The target is NrdR, a bacterial transcriptional repressor that regulates ribonucleotide reductase genes. The binding site is mostly helical and runs from target residue 119 to 146 and from 65 to 77, with nearby strands and loops at its edge. It combines exposed hydrophobic side chains with many lysines and arginines.

Target sequence: MRCPKCGHLDDKVLDSRAAREGASIRRRRQCLACEHRFTTYEEIVKDELRVVKRDGRREEFSRLKLERGLMRACEKRPVSADQIHDLVDQVIESFEGESEVTTEQIGQAVMTRLHRIDDVAYIRFASVYRRFADVNQFLQAVKDMVEK

Starting design, a 93-residue minibinder: GEEDEELLEEFEEIIQKLIEKADKLQDEGDDDYFDDDDNNEELIDILSKIYILLALVKKSNGPAEVIEMVIKYAKNGDDDPADLYDEVKKKFI

A model of the two together, with the target as the first chain:
């Protein structure tokens, strides 16, 4: 590990202990060049989630992009920033263990949860995924219902 | 009767006009969960209007009073039908 005091790369581990209920390892280290002591934490690196776009491109999942989209859908609605953050956390957790997801899978996971929070925000968010073909089908279903 | 059929026809004309506006604005390559591309904001707003208006009529089972409220909203030129949706939900849903 690079020493924070002198920049030397070699050190020795003086002590190792479990931390965060075993999720990480806390190590006390000593630089072999300047004898400076410092602490490091080691954690399992999780693979980053990738998003498969409709055109087949792959990009890294962006929590920030999803939060912005939700904030737009929830504009002037009684939905708090904390509710948005919790919803995003739940969506990310629902994909735990996956390496890739489609935009449709993300959209469906959000819509399922947002529907329980606010109808208008749900409809606004869902409108991006429904396309024009769905609009005409929905209009016809409404007309058929009213004519009866 | 005839009055209800006239209301439904006017409702359909309103929705079809919004569909035509959205069709003129349609772009390919849109991201599926609110990309930062501002070029699509007007399209998203129009699609949201269409789906909100259709949903409030469907969920209320389309009584003439609700259809009249949609027609009045469209003639007044409001930007966002969210307040209309909340009113219909309170009174009819």
């Amino acid at each position: 590990m690079r020493c924070p005091k002198c920049g030397h790369l070699d050190d020795k581990v003086l002590d190792s202990r479990a931390a965060r209920e075993g999720a990480s390892i806390r190590r006390r280290r000593q630089c072999l060049a300047c004898e400076h002591r410092f602490t490091t934490y080691e954690e399992i690196v999780k693979d980053e989630l990738r998003v498969v776009k409709r055109d087949g491109r792959r990009e890294e999942f962006s929590r920030l992009k999803l939060e912005r989209g939700l904030m737009r859908a929830c504009e002037k609605r009684p939905v708090s920033a904390d509710q948005i953050h919790d919803l995003v956390d739940q969506v990310i957790e629902s994909f735990e263990g996956e390496s890739e997801v489609t935009t449709e899978q993300i959209g469906q996971a959000v819509m399922t949860r947002l529907h329980r929070i606010d109808d208008v925000a749900y409809i606004r968010f869902a409108s991006v995924y429904r396309r024009f073909a769905d609009v005409n089908q929905f209009l016809q279903a409404v007309k058929d219902m009213v004519e009866k | 009767g005839e009055e209800d059929e006239e209301l439904l026809e006017e409702f359909e004309e309103i929705i079809q006009k919004l569909i035509e506006k959205a069709d003129k604005l349609q772009d390919e390559g849109d991201d599926d969960y609110f990309d930062d591309d501002d070029n699509n904001e007007e399209l998203i707003d129009i699609l949201s209007k269409i789906y909100i208006l259709l949903a409030l009529v469907k969920k209320s089972n389309g009584p003439a009073e609700v259809i009249e409220m949609v027609i009045k909203y469209a003639k007044n030129g409001d930007d966002d039908p969210a307040d209309l949706y909340d009113e219909v939900k309170k009174k009819f849903i």

All structures and binding effects described here are computed predictions, not measurements. Substitutions always refer to the binder. Each variant is built on and compared with the working design, the best so far, which is initially the starting design.

## Variant 1: D80E+A82E

Binder D80, in a loop, forms a salt bridge with target R124, and A82, in helix 4, rests against target V120. D80E+A82E weakens predicted affinity and is not kept. E80 pairs with target K76, while E82 takes over R124 and still meets V120. Elsewhere, binder Y51 loses its hydrogen bond to the backbone of target R131. Placing a charge beside the nonpolar V120 may cost more than the new pairing returns.

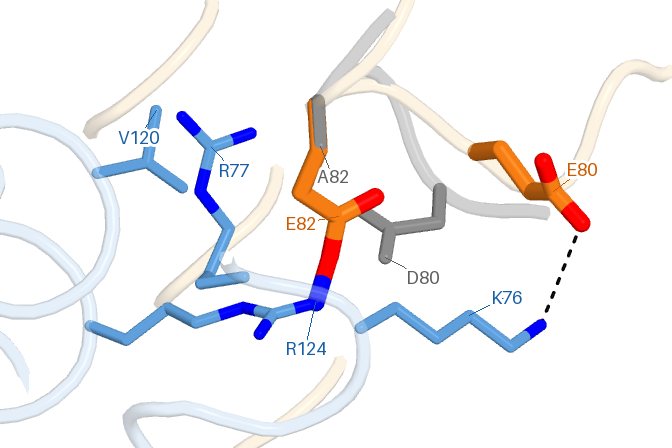
D80E+A82E near target K76, R77, V120 and R124, with old side chains in gray, new ones in orange and target residues in blue. Each close-up shows one of several predicted models, with close polar atoms joined by dashes; the text counts only contacts that most of the models share.

## Variant 2: L54F+A82L

Binder L54, in helix 2, lies against target F138, L139 and V142, and A82 contacts target V120. The computed effect of L54F+A82L on binding is strongly unfavorable, and the pair is dropped. The variant cannot be placed reliably on the target. Both substitutions add bulk at existing contacts, so crowding is plausible.

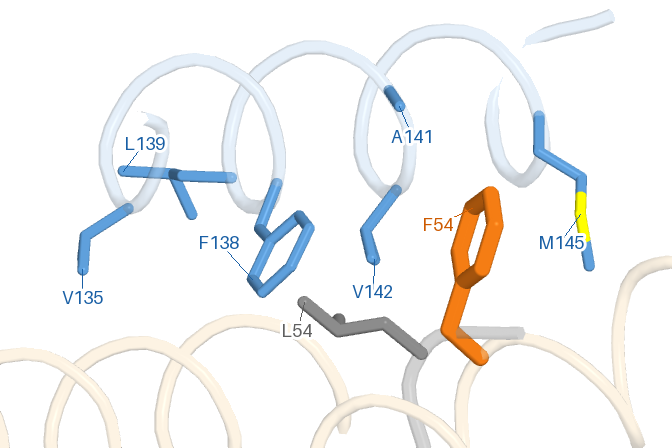
L54F with target V135, F138, L139 and V142.

## Variant 3: F11W+D86E

In helix 1, binder F11 touches target V142, and in helix 4, D86 pairs with target R77. The predicted outcome for F11W+D86E is a loss, so the working design stands. W11 spreads across target L139, V142 and K143. E86 keeps the R77 salt bridge but comes close to target D119. Repulsion between these acids could outweigh the broader aromatic contact, although the tryptophan may itself fit poorly.

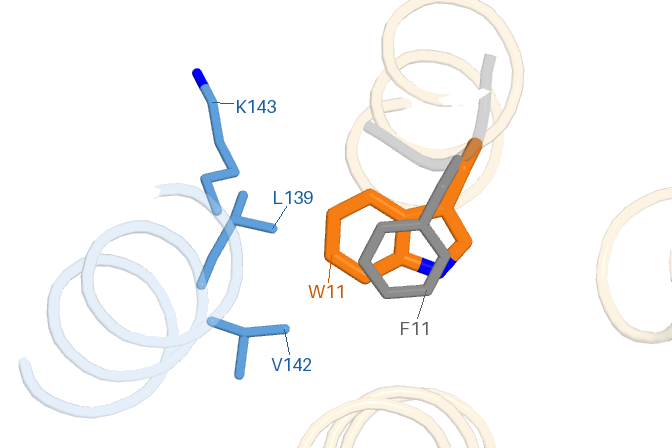
F11W with target L139, V142 and K143.

## Variant 4: I52W+A55D

Both positions lie in helix 2, where binder I52 contacts target I123 and A55 only grazes target I123 and F138. With I52W+A55D swapped in, the design is expected to bind far more weakly, and it is discarded. No dependable bound structure emerges. The large indole may not fit against I123, and the aspartate would bring a charge to a hydrophobic surface.

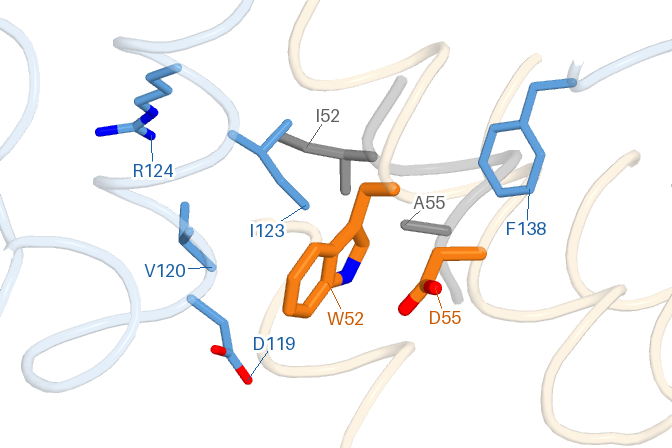
I52W+A55D with target D119, V120, I123, R124 and F138.

## Variant 5: L54F+K89A

Binder L54 contacts target F138, L139 and V142, while K89, in helix 4, forms a salt bridge with target D119. Relative to the working design, L54F+K89A makes the modelled interaction weaker and is not adopted. F54 meets target F138 and A141 but leaves L139 and V142, and A89 has no lasting contact. Binder F34 gains target T103, but helix 2 loses the S48 hydrogen bond to target S127, the Y51 contact with F138 and the V57 contact with V142. The ring may unseat this helix, with the missing salt bridge a further possible cost.

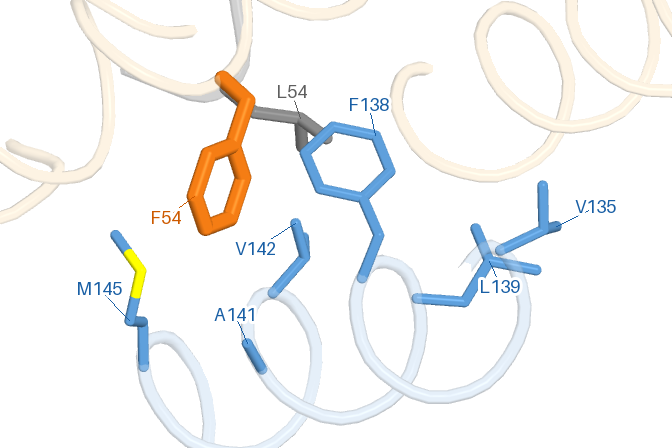
L54F with target F138, L139, A141 and V142.

## Variant 6: D23I+L47I

Binder D23, in helix 1, brushes target F132, and L47, in helix 2, sits firmly against it. D23I+L47I lowers predicted affinity and is set aside. I23 remains marginal, while I47 touches target S127 and R131 as well as F132. These contacts do not explain the decline.

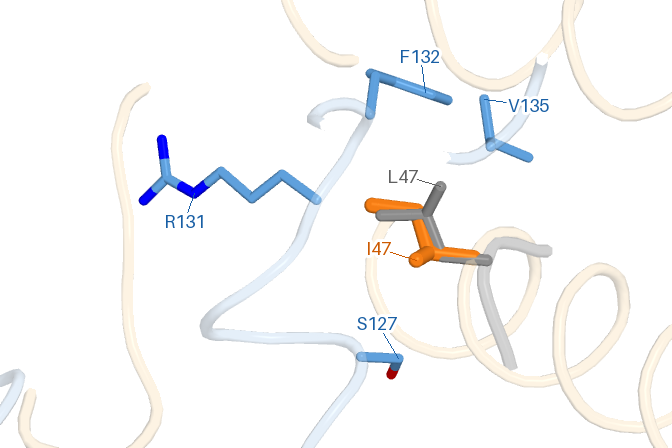
L47I with target S127, R131, F132 and V135.

## Variant 7: D32Q+V57R

Binder D32, in the loop between helices 1 and 2, makes glancing contact with target T103, V128 and Y129. V57, in helix 2, rests on target V142. The modelled effect of D32Q+V57R is very unfavorable, and neither substitution is retained. The binding position becomes uncertain. A long, charged arginine seems a poor partner for V142, though the loop change may also contribute.

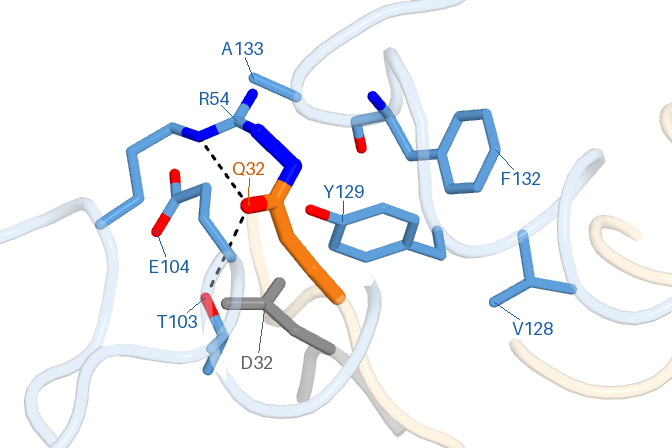
D32Q with target R54, T103, V128 and Y129.

## Variant 8: L43T+K58R

In helix 2, binder L43 lies just within reach of target F132, and K58 leans on target F138. The predicted outcome for L43T+K58R is a wash, leaving the working design unchanged. T43 makes no persistent contact, and R58 still meets F138. Presumably little depends on the marginal leucine contact, and arginine offers an aliphatic stem much like that of lysine.

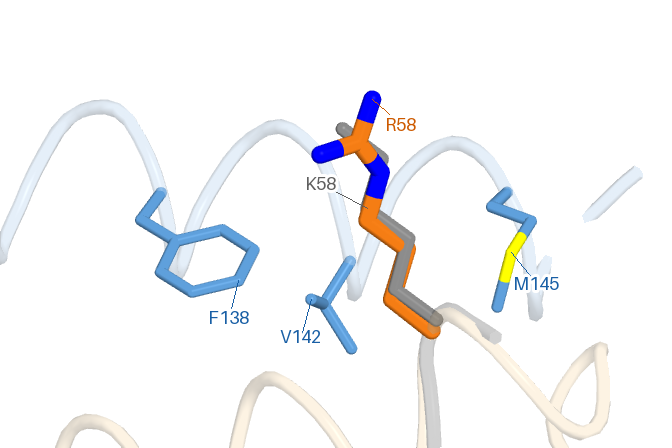
K58R with target F138, V142 and M145.

## Variant 9: D38N+A82E

Binder loop residue D38 has no regular partner on the target, and A82 sits against target V120. Introducing D38N+A82E gives a weaker predicted binder, which is not kept. N38 stays clear of the interface, while E82 touches target K76 and pairs with R124. The binder loses both the D80 salt bridge to target R124 and the Y85 hydrogen bond to target D119. As in variant 1, E82 appears to displace an existing salt bridge instead of adding to it.

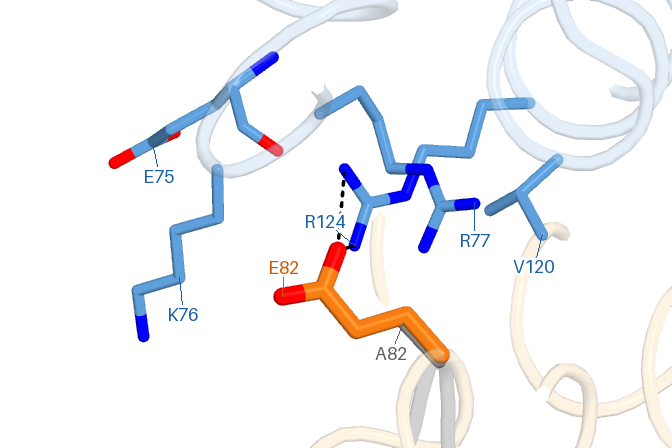
A82E with target K76, R77, V120 and R124.

## Variant 10: D36S+V57S

Binder D36, in the loop, pairs with target R68, and V57 contacts target V142. Compared with the working design, D36S+V57S makes the computed interaction much weaker and is abandoned. The variant has no well-defined placement on the target. The serines remove an acid and a hydrophobic side chain together, and either could matter. This result and variant 7 are both consistent with a preference for a nonpolar residue at 57.

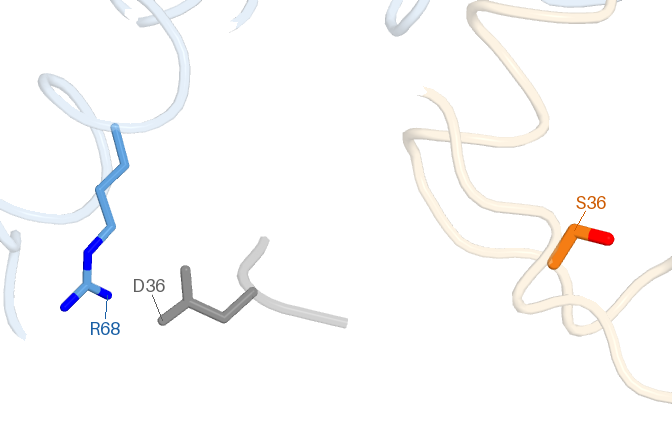
D36S near target R68, with the variant superimposed on the earlier design's pose.

## Variant 11: I19V+I44F

Binder I19, in helix 1, touches target V135, and I44, in helix 2, touches target V128. I19V+I44F improves predicted affinity and becomes the working design. V19 shifts to target F132, while F44 keeps V128 and extends to R72, A73 and R124. The ring probably fills space between the target's helices, against small nonpolar residues and arginine stems, although its effect is not isolated.

The wider interface also adjusts. Binder F11 moves from target V142 to L139, binder L47 gains target R131, and binder N61 reaches target M145. Binder S48 loses its hydrogen bond to target S127, and binder Y51 leaves target F138.

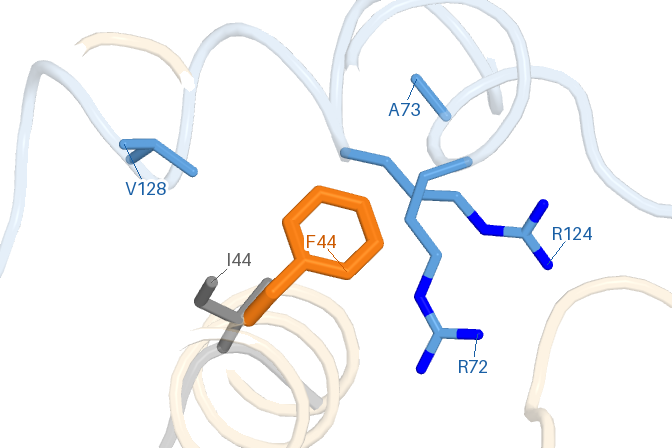
I44F with target R72, A73, R124 and V128.

## Variant 12: D32W+Y33L

In the new working design, binder D32 forms salt bridges with target K53 and K65 but lies near the like-charged E59. Binder Y33 contacts target V51, K65, L66 and Y129. The computed effect of D32W+Y33L is essentially null, and the pair is not carried forward. W32 covers target K65, L66, T103 and I106, L33 moves to target V128, and binder D31 gains a hydrogen bond to target T103. The loop seems to exchange one set of interactions for another of similar value.

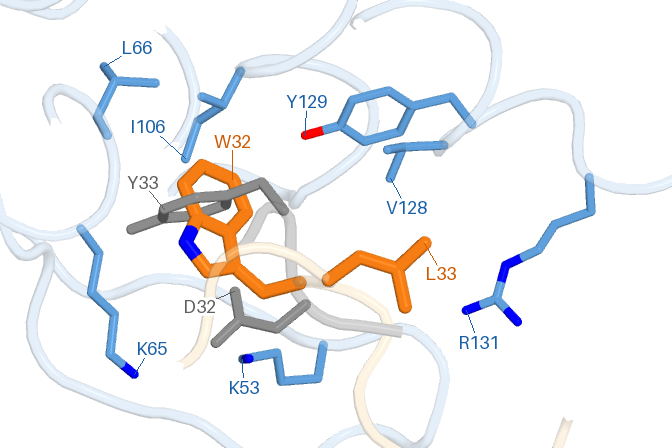
D32W+Y33L with target K53, K65, L66, I106, V128 and Y129.

## Variant 13: V19I+Y51L

Binder V19 touches target F132. Y51, in helix 2, lies against target S127, R130, R131 and V135 and hydrogen bonds to the R131 backbone. The modelled outcome for V19I+Y51L is neither gain nor loss, so V19 and Y51 stay. I19 returns to target V135, and L51 meets target S127, R130 and F138. Several adjustments seen in variant 11 reverse. Unless the substitutions offset each other, the tyrosine hydrogen bond is dispensable and the earlier gain owes more to F44 than to V19.

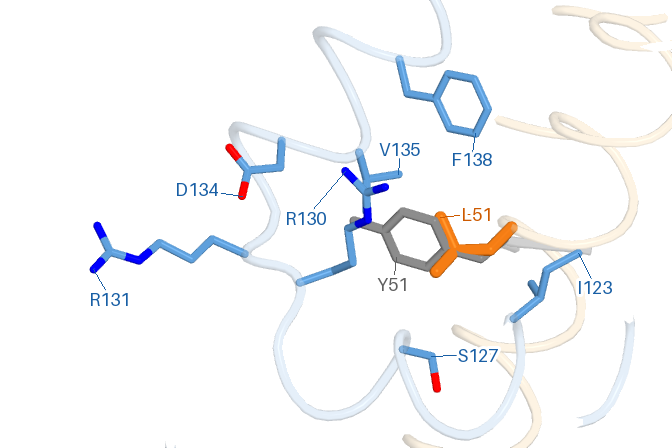
Y51L with target S127, R130, R131, V135 and F138.

## Variant 14: D36E+Y51F

Binder D36 pairs with target R68, and Y51 hydrogen bonds to the backbone of target R131. With D36E+Y51F in place, the design is predicted to bind about as well as before and is not adopted. E36 preserves the salt bridge, and F51 keeps target S127, R130 and V135 without the hydrogen bond. Binder I15 and L47 lose target L139 and R131, respectively. Retaining the charge and the ring appears to be enough.

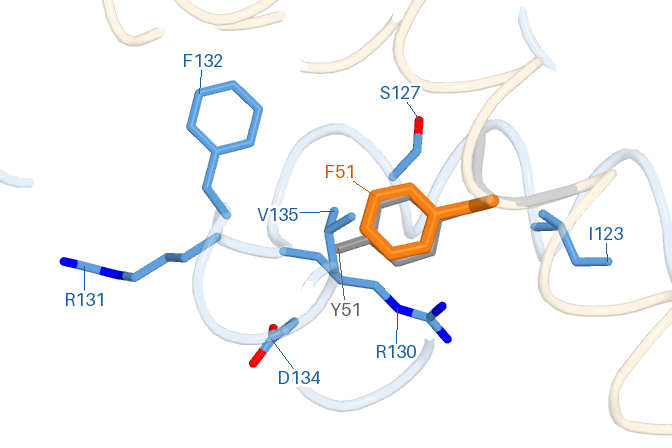
Y51F with target S127, R130, R131 and V135.

## Variant 15: D32E+L54Q

Binder D32 pairs with target K53 and K65, and L54 now rests against target V135, F138 and L139. Relative to the working design, D32E+L54Q weakens the predicted interaction and is dropped. E32 keeps only the K53 salt bridge and touches target R54. Q54 hydrogen bonds to target R130 and retains F138 but gives up V135 and L139. Helix 1 gains some hydrophobic contacts, while binder K58 and N61 lose target F138 and M145. A polar amide probably suits this nonpolar patch less well than leucine.

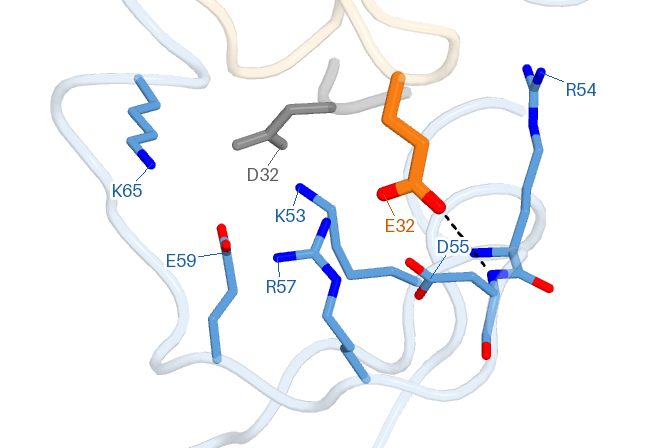
D32E with target K53, R54, E59 and K65.

## Variant 16: L8D+Y51N

Binder L8, in helix 1, contacts target K143 and V146, and Y51 lies across target S127, R130, R131 and V135. L8D+Y51N reduces computed affinity and is not retained. D8 touches only V146, while N51 hydrogen bonds to target S127 and meets F138. Helix 1 picks up target V135 and V142, but binder F11 and I15 leave target L139, and the binder E12 salt bridge to target K143 breaks. Because leucine and phenylalanine are tolerated at 51, lost nonpolar bulk there or at 8 is a likely cause.

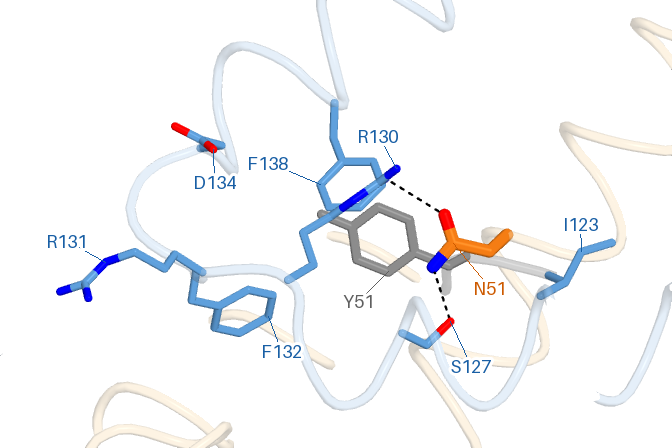
Y51N with target S127, R130, R131 and F138.

## Variant 17: D35F+Y51F

Binder D35, in the loop, forms a salt bridge with target K65, and Y51 contacts target S127, R130, R131 and V135. The predicted effect of D35F+Y51F is favorable, and both substitutions enter the working design. F35 settles against target T103 and I106 and makes a backbone hydrogen bond to K65. F51 keeps target S127, R130 and V135. Binder D32 gains a hydrogen bond to the backbone of target R54, and binder F34 and V19 reach target Y129 and V135, respectively, while binder L47 loses target R131.

Since Y51F is part of a neutral pair in variant 14, F35 is the likelier source of the gain, though it is never tested alone. W32 reaches T103 and I106 in variant 12 without net benefit, so the arrangement of the whole loop probably matters too.

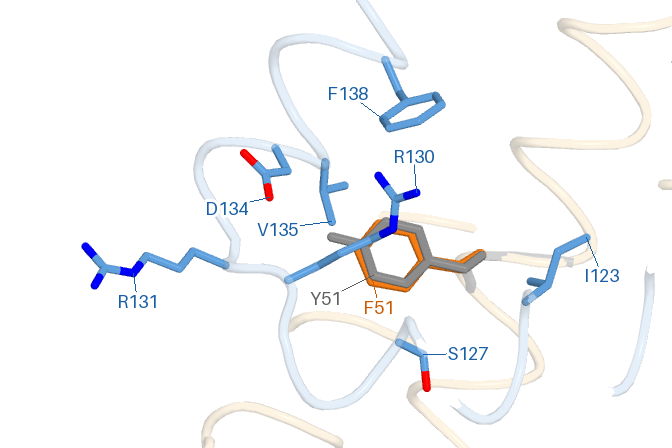
Y51F with target I123, S127, R130, R131 and V135.

## Final design

The best design carries I19V+D35F+I44F+Y51F. It is predicted to bind far better than the starting design, and its interface is modelled with confidence.

Final sequence: GEEDEELLEEFEEIIQKLVEKADKLQDEGDDDYFFDDDNNEELFDILSKIFILLALVKKSNGPAEVIEMVIKYAKNGDDDPADLYDEVKKKFI

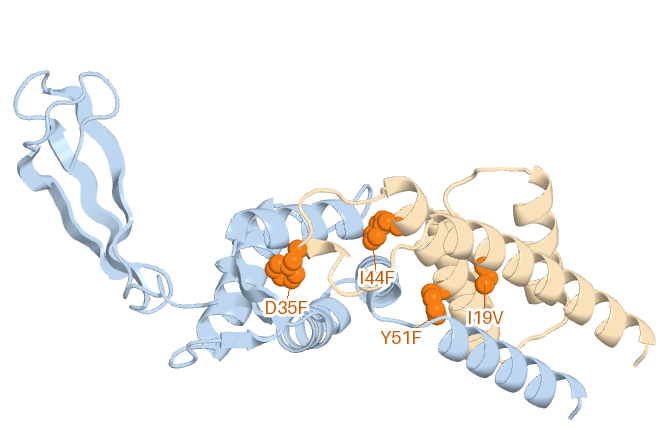
The final complex, with the target in pale blue, the binder in pale orange and side chains that differ from the start as orange spheres.

The predictions favor a broad hydrophobic interface with complementary charges at its edges. Phenylalanine suits binder position 44, against target R72, A73, R124 and V128, and position 35, against target T103 and I106. Position 51 appears to need a sizeable hydrophobic side chain, with the hydroxyl optional. Aliphatic residues are favored at binder 52, 54 and 57, facing target I123, F138, L139 and V142, as is alanine at 82 beside target V120. Binder L8, F11, I15, V19 and L47 extend this nonpolar cover from target V146 to F132.

At the edges, the final model pairs binder E12, D36, D37, D45, D80 and D86 with target K143, K53, K65, R72, R124 and R77, respectively, and binder K89 with target D119. Because every variant combines substitutions, preferences at single positions remain inferences. With that caution, the predictions argue against extra bulk at 52, 54 and 82, polar or charged residues at 54, 55 and 57, and acids that compete for target R124 or approach target D119.